Mutating a minibinder against an Anaerolineae carrier domain-containing protein

The target is a carrier domain-containing protein from Anaerolineae: MDGKKLRCLRNARRCLANRKGSSIKKKDIKMDKKTIIEKLEKRIVSDILKEPGRTIAFDEALISSGLIDSFSMVDIALIVEDLFDVQIDDAELSADTFDTLDQLADLIQQRL

The starting design is a 72-residue minibinder: PRWERLFNPRLSKEERRRIFFEILREYAPEFERRFDRAAPGVSPEERARIYREIEREWYAFRAEVRAAAEAA

Folding the sequences together gives this model.
């Protein structure tokens, strides 16, 4: 039974049929801003808002509207670090630095 | 408890920064709970005043933790 999995690794024809598109992600192809926004939205609504079916428009005010309060801003920094390996200082966690997913994604893209 | 980890002299700069944010995340619910207890049943103007007061205390707390992290 288990020998069937080992032969799959040796049988390149079958392993090639199961390949994922991981090799298409190259240094010259920046992560799409739309993809960054989608990942941020998903984590923010689930982890911060606790409303996993909710959506956030890319230009919807996050901080000034009260959607994300000042106490939860720390979670945003941790989420961004976990998803993108990008660091946001505590001094930057304010509406002056970003107030929408669009602006946050721009900041992240600059630091990739 | 978690503050004691911040004073470990062997922490790298990156580890200290991560622990700093983890401490803030640990204490944020106390500030949110204070607001949640005070905000219901008051006018929108009073609600905003209460939020700003608690928010100022939150930022003072963040500055205190930051100073402790830099002193270590």
């Amino acid at each position: 039974m288990d020998g069937k999995k080992l032969r799959c690794l040796r049988n390149a024809r079958r392993c090639l049929a199961n390949r994922k598109g991981s090799s298409i992600k190259k240094k010259d192809i920046k992560m799409d801003k739309k993809t960054i926004i989608e990942k941020l939205e998903k984590r923010i609504v689930s982890d911060i808002l606790k409303e996993p079916g909710r959506t956030i428009a890319f230009d919807e005010a996050l901080i000034s509207s009260g959607l994300i309060d000042s106490f939860s801003m720390v979670d945003i920094a941790l989420i961004v670090e976990d998803l993108f390996d990008v660091q946001i200082d505590d001094a930057e966690l304010s509406a002056d630095t970003f107030d929408t997913l669009d602006q946050l994604a721009d900041l992240i893209q600059q630091r990739l | 408890p978690r503050w004691e980890r911040l004073f470990n002299p062997r922490l790298s700069k990156e580890e200290r920064r991560r622990i700093f944010f983890e401490i803030l995340r640990e204490y944020a619910p106390e500030f949110e709970r204070r607001f949640d207890r005070a905000a219901p049943g008051v006018s929108p103007e009073e609600r905003a005043r209460i939020y700003r007061e608690i928010e100022r205390e939150w930022y003072a707390f963040r500055a205190e933790v930051r100073a402790a992290a830099e002193a270590a």

Binder helices 2 and 3 face a largely helical site on the target, where hydrophobic F71, M73, V74, A77, L78 and L93 lie among polar S70, S72 and Q87 and acidic D69, D75, E81, D89 and D90. Below, residues numbered 69 or higher are always the target's, and lower numbers are the binder's. All structures and binding outcomes here come from computation, not measurement.

The first variant is F20L/R25D/R66N. In the starting design, F20 rests on target D90, R25 lies against D75 and L78, and R66 forms a salt bridge with D90. When these mutations are introduced, the predicted complex is far weaker, with no reliable binding geometry. Removing two positive charges and placing an aspartate near D75 probably suits this acidic surface poorly, though no single mutation can be blamed.

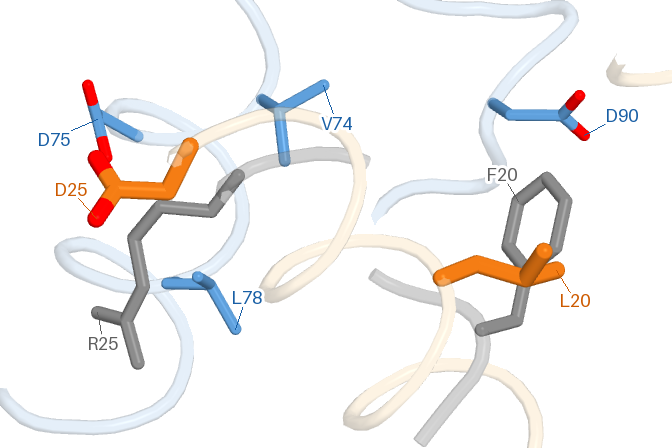
R25D and F20L overlaid on the earlier pose, with old side chains gray, new ones orange, and target V74, D75, L78 and D90 blue. These views use one predicted model apiece and draw its polar contacts as dashes; only those that persist from model to model count as bonds in the text.

Next is R18H/F21L/F31L/E32R, all on helix 2. R18 pairs with target E81 and D82, F21 covers V74, A77, L78, D90 and L93, and F31 and E32 touch F71, with E32 close to the like-charged D69. Introduced into the binder, the set gives a lower predicted affinity. L31 keeps F71 and R32 pairs with D69, but H18 trades its salt bridges for a hydrogen bond to E81, and L21 misses D90 and L93. The losses seem to outweigh the gains.

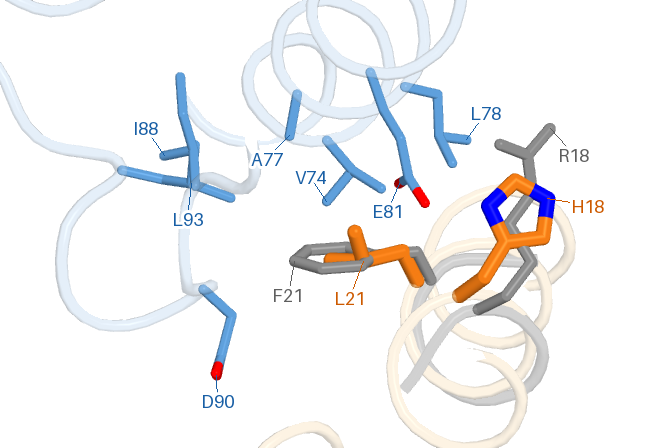
F21L and R18H near target V74, A77, L78, E81, D90 and L93.

W58I changes a helix 3 tryptophan that lies against target S70 and F71 and hydrogen-bonds to the S70 backbone. If we introduce it, we see far looser predicted binding and no dependable pose. Isoleucine has neither the broad ring nor its NH donor, and both likely matter here.

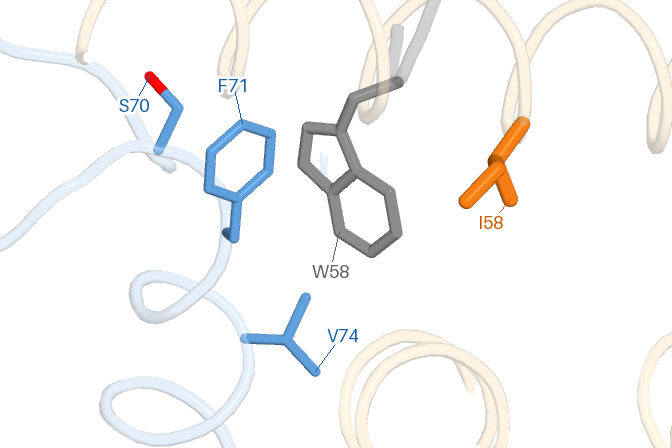
W58I overlaid on the earlier pose, with target S70, F71 and V74.

A28L enlarges a helix 2 alanine that touches target F71. With this mutation, the modelled complex is weaker. L28 still meets F71, but R18 loses L78 and D82, and F21 loses V74. The extra bulk may shift the helix and disturb contacts several turns away.

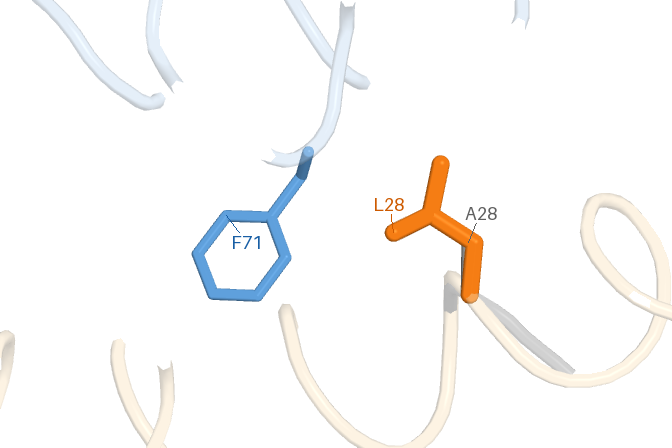
A28L beside target F71, with the old binder overlaid on the new pose.

In F31M/Y51W/I54V/E55L, the original F31, Y51 and I54 surround target F71, while Y51 and E55 hydrogen-bond to S70. Together these mutations severely compromise predicted affinity, and the binder cannot be placed with confidence. A plausible cause is removing two S70 partners while reshaping the pocket for F71.

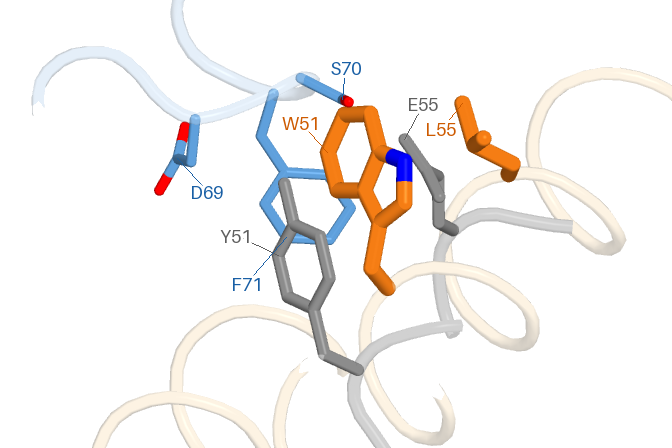
Y51W and E55L overlaid on the earlier pose, with target D69, S70 and F71.

E14Q alters a helix 2 glutamate that only grazes target Q87. If we make this change, we see tighter predicted binding, and the variant becomes the current lead. Q14 now sits against Q87, and shedding a negative charge near an acidic surface probably helps too.

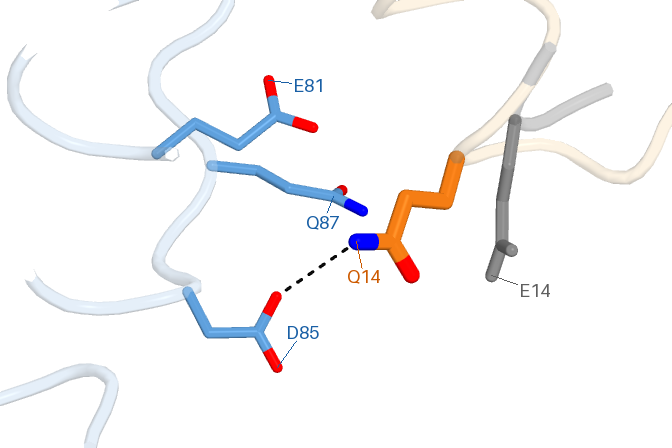
E14Q with target E81, D85 and Q87.

On that background comes Q14R/R18N/Y51N/E55Q. Q14 touches target Q87, R18 pairs with E81 and D82, and Y51 and E55 hold S70, with Y51 also against D69 and F71. When these go in, the predicted complex is much weaker and its arrangement uncertain. Asparagine may be too short to stand in for Y51 or R18, but the effects cannot be separated.

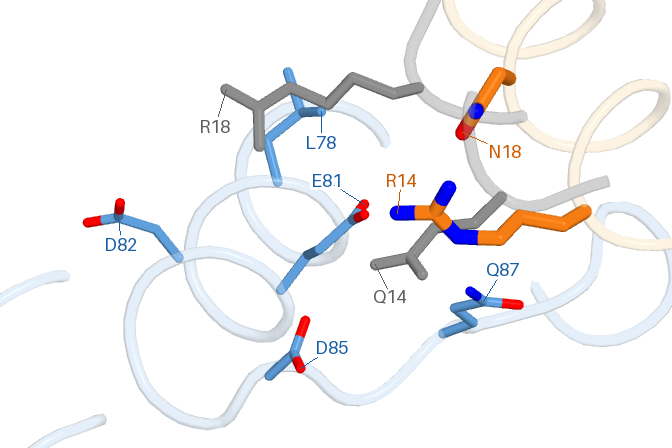
Q14R and R18N with target L78, E81, D82, D85 and Q87.

E32R now appears alone, replacing the glutamate that touches target F71 near D69. Introduced into the current lead, it leaves predicted affinity about the same and is not kept. R32 retains F71 but makes no salt bridge with D69. Elsewhere, R17 gains a bridge to D89 and Y51 loses touch with D69, changes that may offset each other.

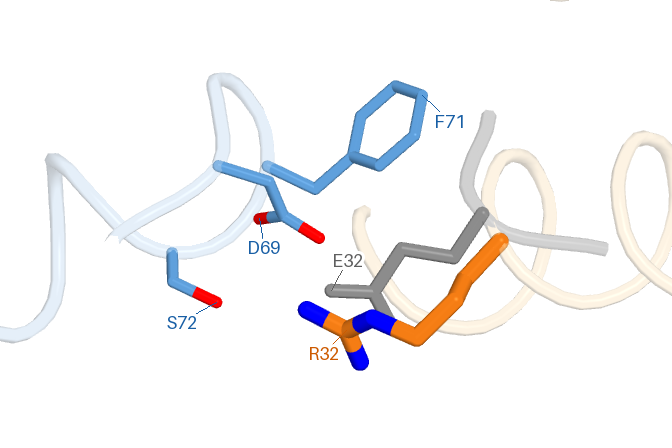
E32R with target D69, F71 and S72.

R17N/R62P replaces an arginine on each helix. R17 pairs with target E81, touches Q87 and hydrogen-bonds to the I88 backbone, while R62 pairs with D90. If we introduce both, we see far looser predicted binding, with no trustworthy pose. Lost salt bridges could be responsible, as could a proline distorting helix 3.

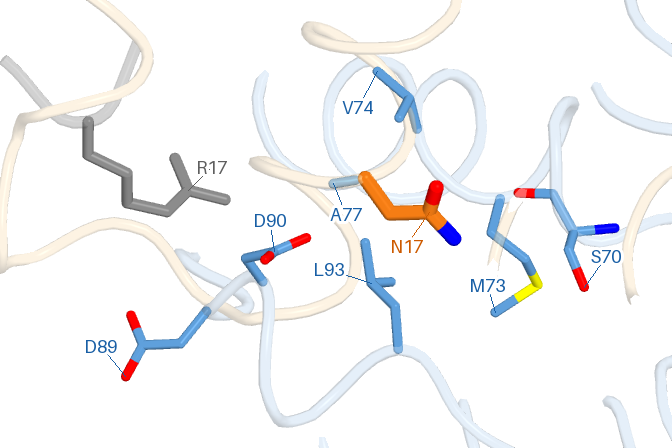
R17N overlaid on the earlier pose, with target residues including A77, D89, D90 and L93.

F21L/L24M changes the ring spanning target V74, A77, L78, D90 and L93, along with a leucine on V74. With the pair in place, the modelled complex is about as tight as before, so the current lead stays. L21 keeps V74, A77 and L78, and M24 keeps V74, suggesting that this patch accepts other hydrophobic shapes.

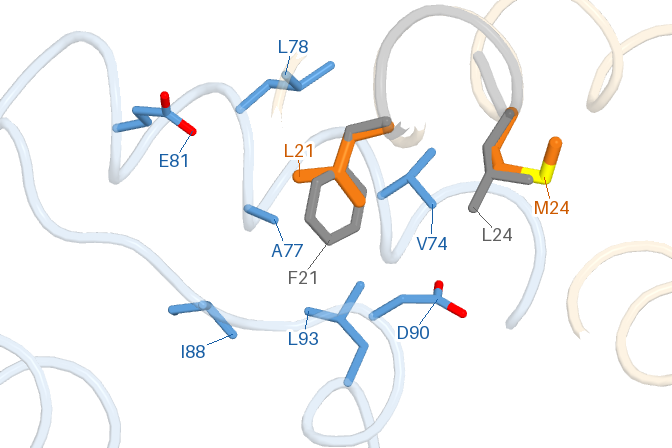
F21L and L24M with target V74, A77, L78, D90 and L93.

F20K/E32R replaces the phenylalanine on target D90 and the glutamate near D69. Introduced together, they improve predicted affinity, and both are carried forward. K20 forms salt bridges with D89 and D90, and R32 now pairs with D69 and hydrogen-bonds to S72, although R18 loses its bridge to E81. Since E32R alone changed little, the gain probably depends on lysine complementing the aspartates, perhaps with help from R32.

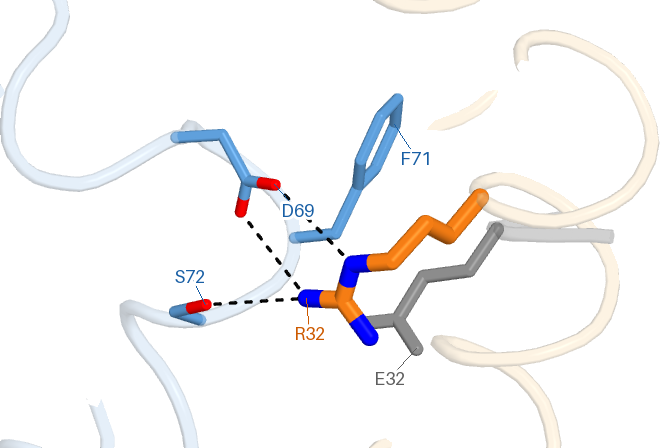
E32R beside target D69, F71 and S72.

Then comes E30R/R33D/Y59F/R62I. E30 and R33 have no lasting target contact, Y59 skims S70, L93 and S94, and R62 hydrogen-bonds to the backbones of D90 and L93. If we introduce the set, we see tighter predicted binding, making this the current lead. F59 settles against S70 and M73, while I62 only brushes D90 and L93, K20 loses D89, and F21 loses V74 and A77. The less polar ring may suit M73, but the contacts do not fully explain the gain.

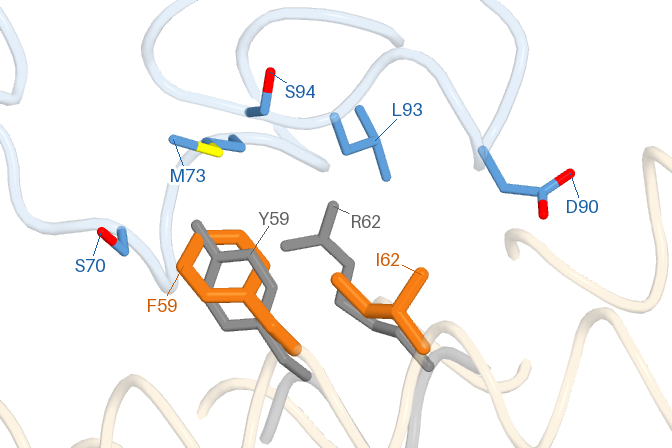
Y59F and R62I with target S70, M73, D90, L93 and S94.

F21K/R25I/R32Y/F59I acts on both helices. F21 now lies against target D89 and D90, R25 and R32 pair with D75 and D69 respectively, and F59 touches S70 and M73. When these mutations are introduced, the predicted complex is far weaker and has no well-defined pose. Giving up two salt bridges and the rings at 21 and 59 is probably too much at once.

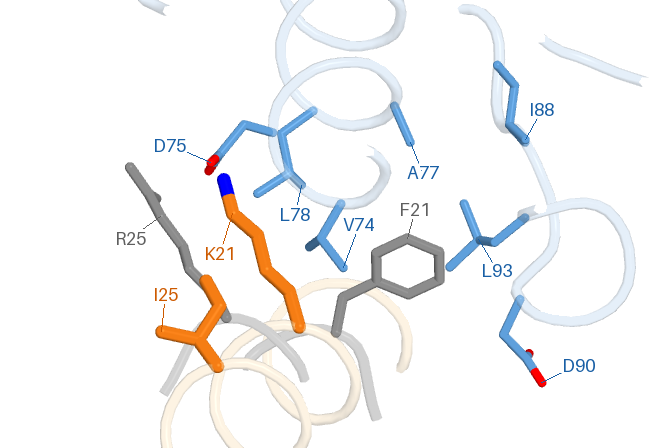
F21K and R25I overlaid on the earlier pose, with target V74, D75, L78 and D90.

W58Q/R66I replaces the tryptophan on target S70, F71 and V74 and the arginine that pairs with D90 and touches A91. Introduced into the binder, the pair sharply reduces predicted affinity, leaving no credible placement. Judging from W58I, losing the ring could be enough, even though glutamine can donate a hydrogen bond. R66I may add to the cost.

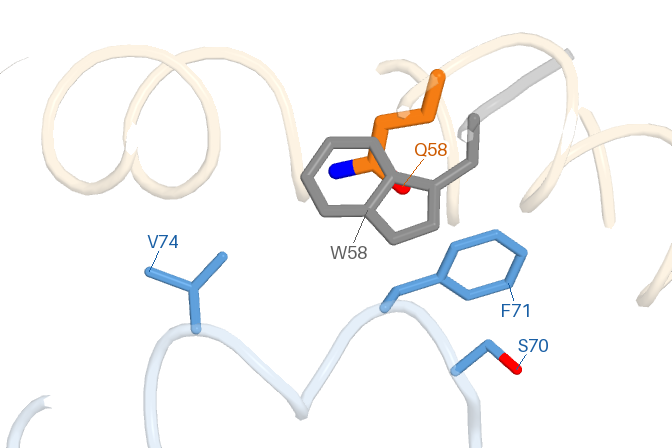
W58Q overlaid on the earlier pose, with target S70, F71 and V74.

In R17F/F59A/I62E/R66Q, the outgoing R17 holds target E81, Q87 and I88, F59 meets S70 and M73, I62 lightly contacts D90 and L93, and R66 pairs with D90. If we make these changes, we see much looser predicted binding and an unresolved pose. Removing two cations and adding a glutamate near D90 likely spoils the charge match, and alanine offers M73 little surface.

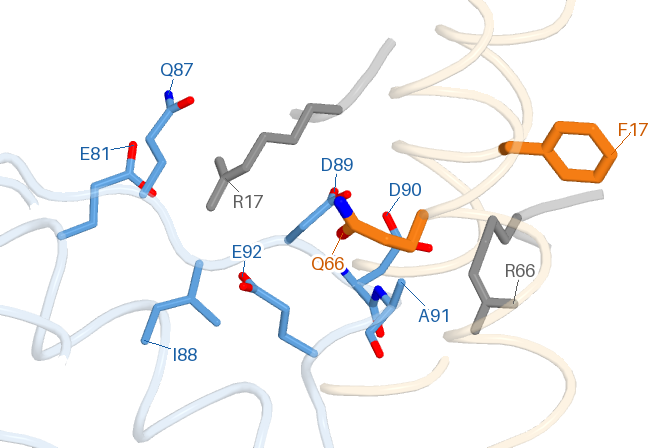
R17F and R66Q overlaid on the earlier pose, with target E81, Q87, I88, D90 and A91.

E22A/V42H/I54V changes helix 2 residue E22 and loop residue V42, neither in steady contact with the target, plus I54, which touches F71. When they are introduced, the modelled complex is tighter, and all three join the current lead. V54 still touches F71, A22 and H42 remain off the interface, and R25 loses its bridge to D75. These contacts offer no clear reason for the improvement.

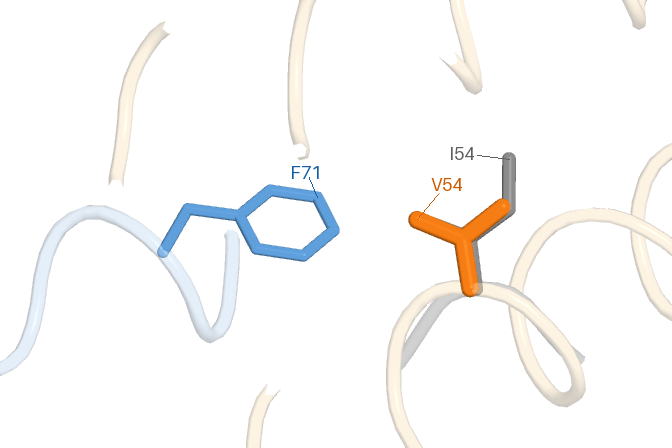
I54V beside target F71.

R17N/L24F/A28V/Y51Q alters R17 at target E81, Q87 and I88, L24 at V74, A28 at F71, and Y51 at D69, S70 and F71. Introduced into the current lead, the set compromises predicted affinity. F24 and V28 add contacts, and N17 keeps Q87 and I88 while R18 takes over the E81 bridge. However, Q51 makes no steady contact and W58 loses S70, so a loosened hold on that serine is a plausible cause.

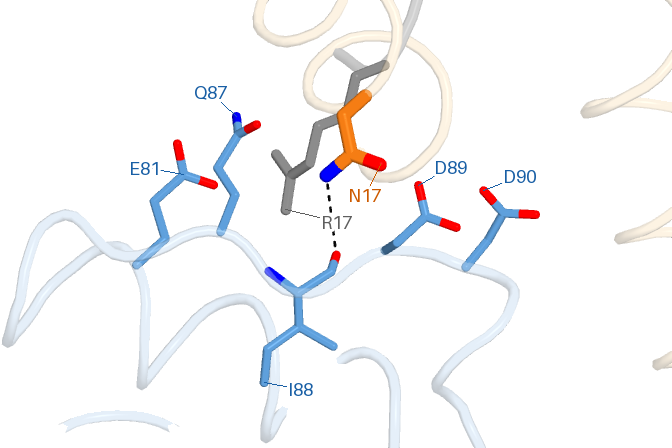
R17N with target E81, Q87, I88, D89 and D90.

F21E replaces the ring that now rests on target L78, D89 and D90. If we introduce it, we see looser predicted binding. E21 loses those contacts and sits near target E81, while Q14 loses its hydrogen bond to Q87 and F59 leaves M73. Charge repulsion and lost hydrophobic contact probably both contribute.

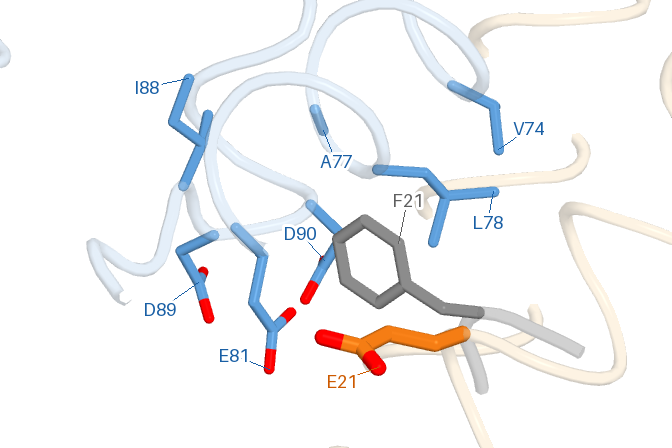
F21E with target L78, E81, D89 and D90.

The best design overall carries E14Q/F20K/E22A/E30R/E32R/R33D/V42H/I54V/Y59F/R62I. It has a confidently modelled interface and is predicted to bind far better than the start. Its sequence is: PRWERLFNPRLSKQERRRIKFAILREYAPRFRDRFDRAAPGHSPEERARIYREVEREWFAFIAEVRAAAEAA

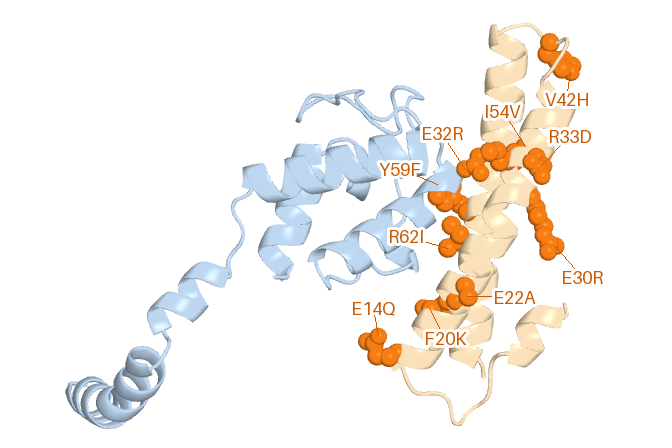
The whole final complex, with the target pale blue, the binder pale orange, and side chains that differ from the start as orange spheres.

For this target, the predictions favor a close fit around S70 and F71. Binder W58 has the clearest support, offering both a broad ring and a hydrogen bond to the S70 backbone. Y51 and E55 also hydrogen-bond to S70, though they were changed only in groups. F31, V54 and a small A28 complete the pocket for F71, and F59 reaches M73. Positions 21 and 24 do best with hydrophobic side chains, with some freedom of shape.

Around that core, the predictions favor positive or neutral polar side chains: R17 at target E81, K20 and R66 at D90, R32 at D69, and Q14 at Q87. Most of the evidence on charge comes from combined mutations, and not every arginine is needed, as R62I shows. They argue against replacing W58, enlarging A28, putting an acid at position 21, or stripping away several salt bridges or S70 hydrogen bonds at once.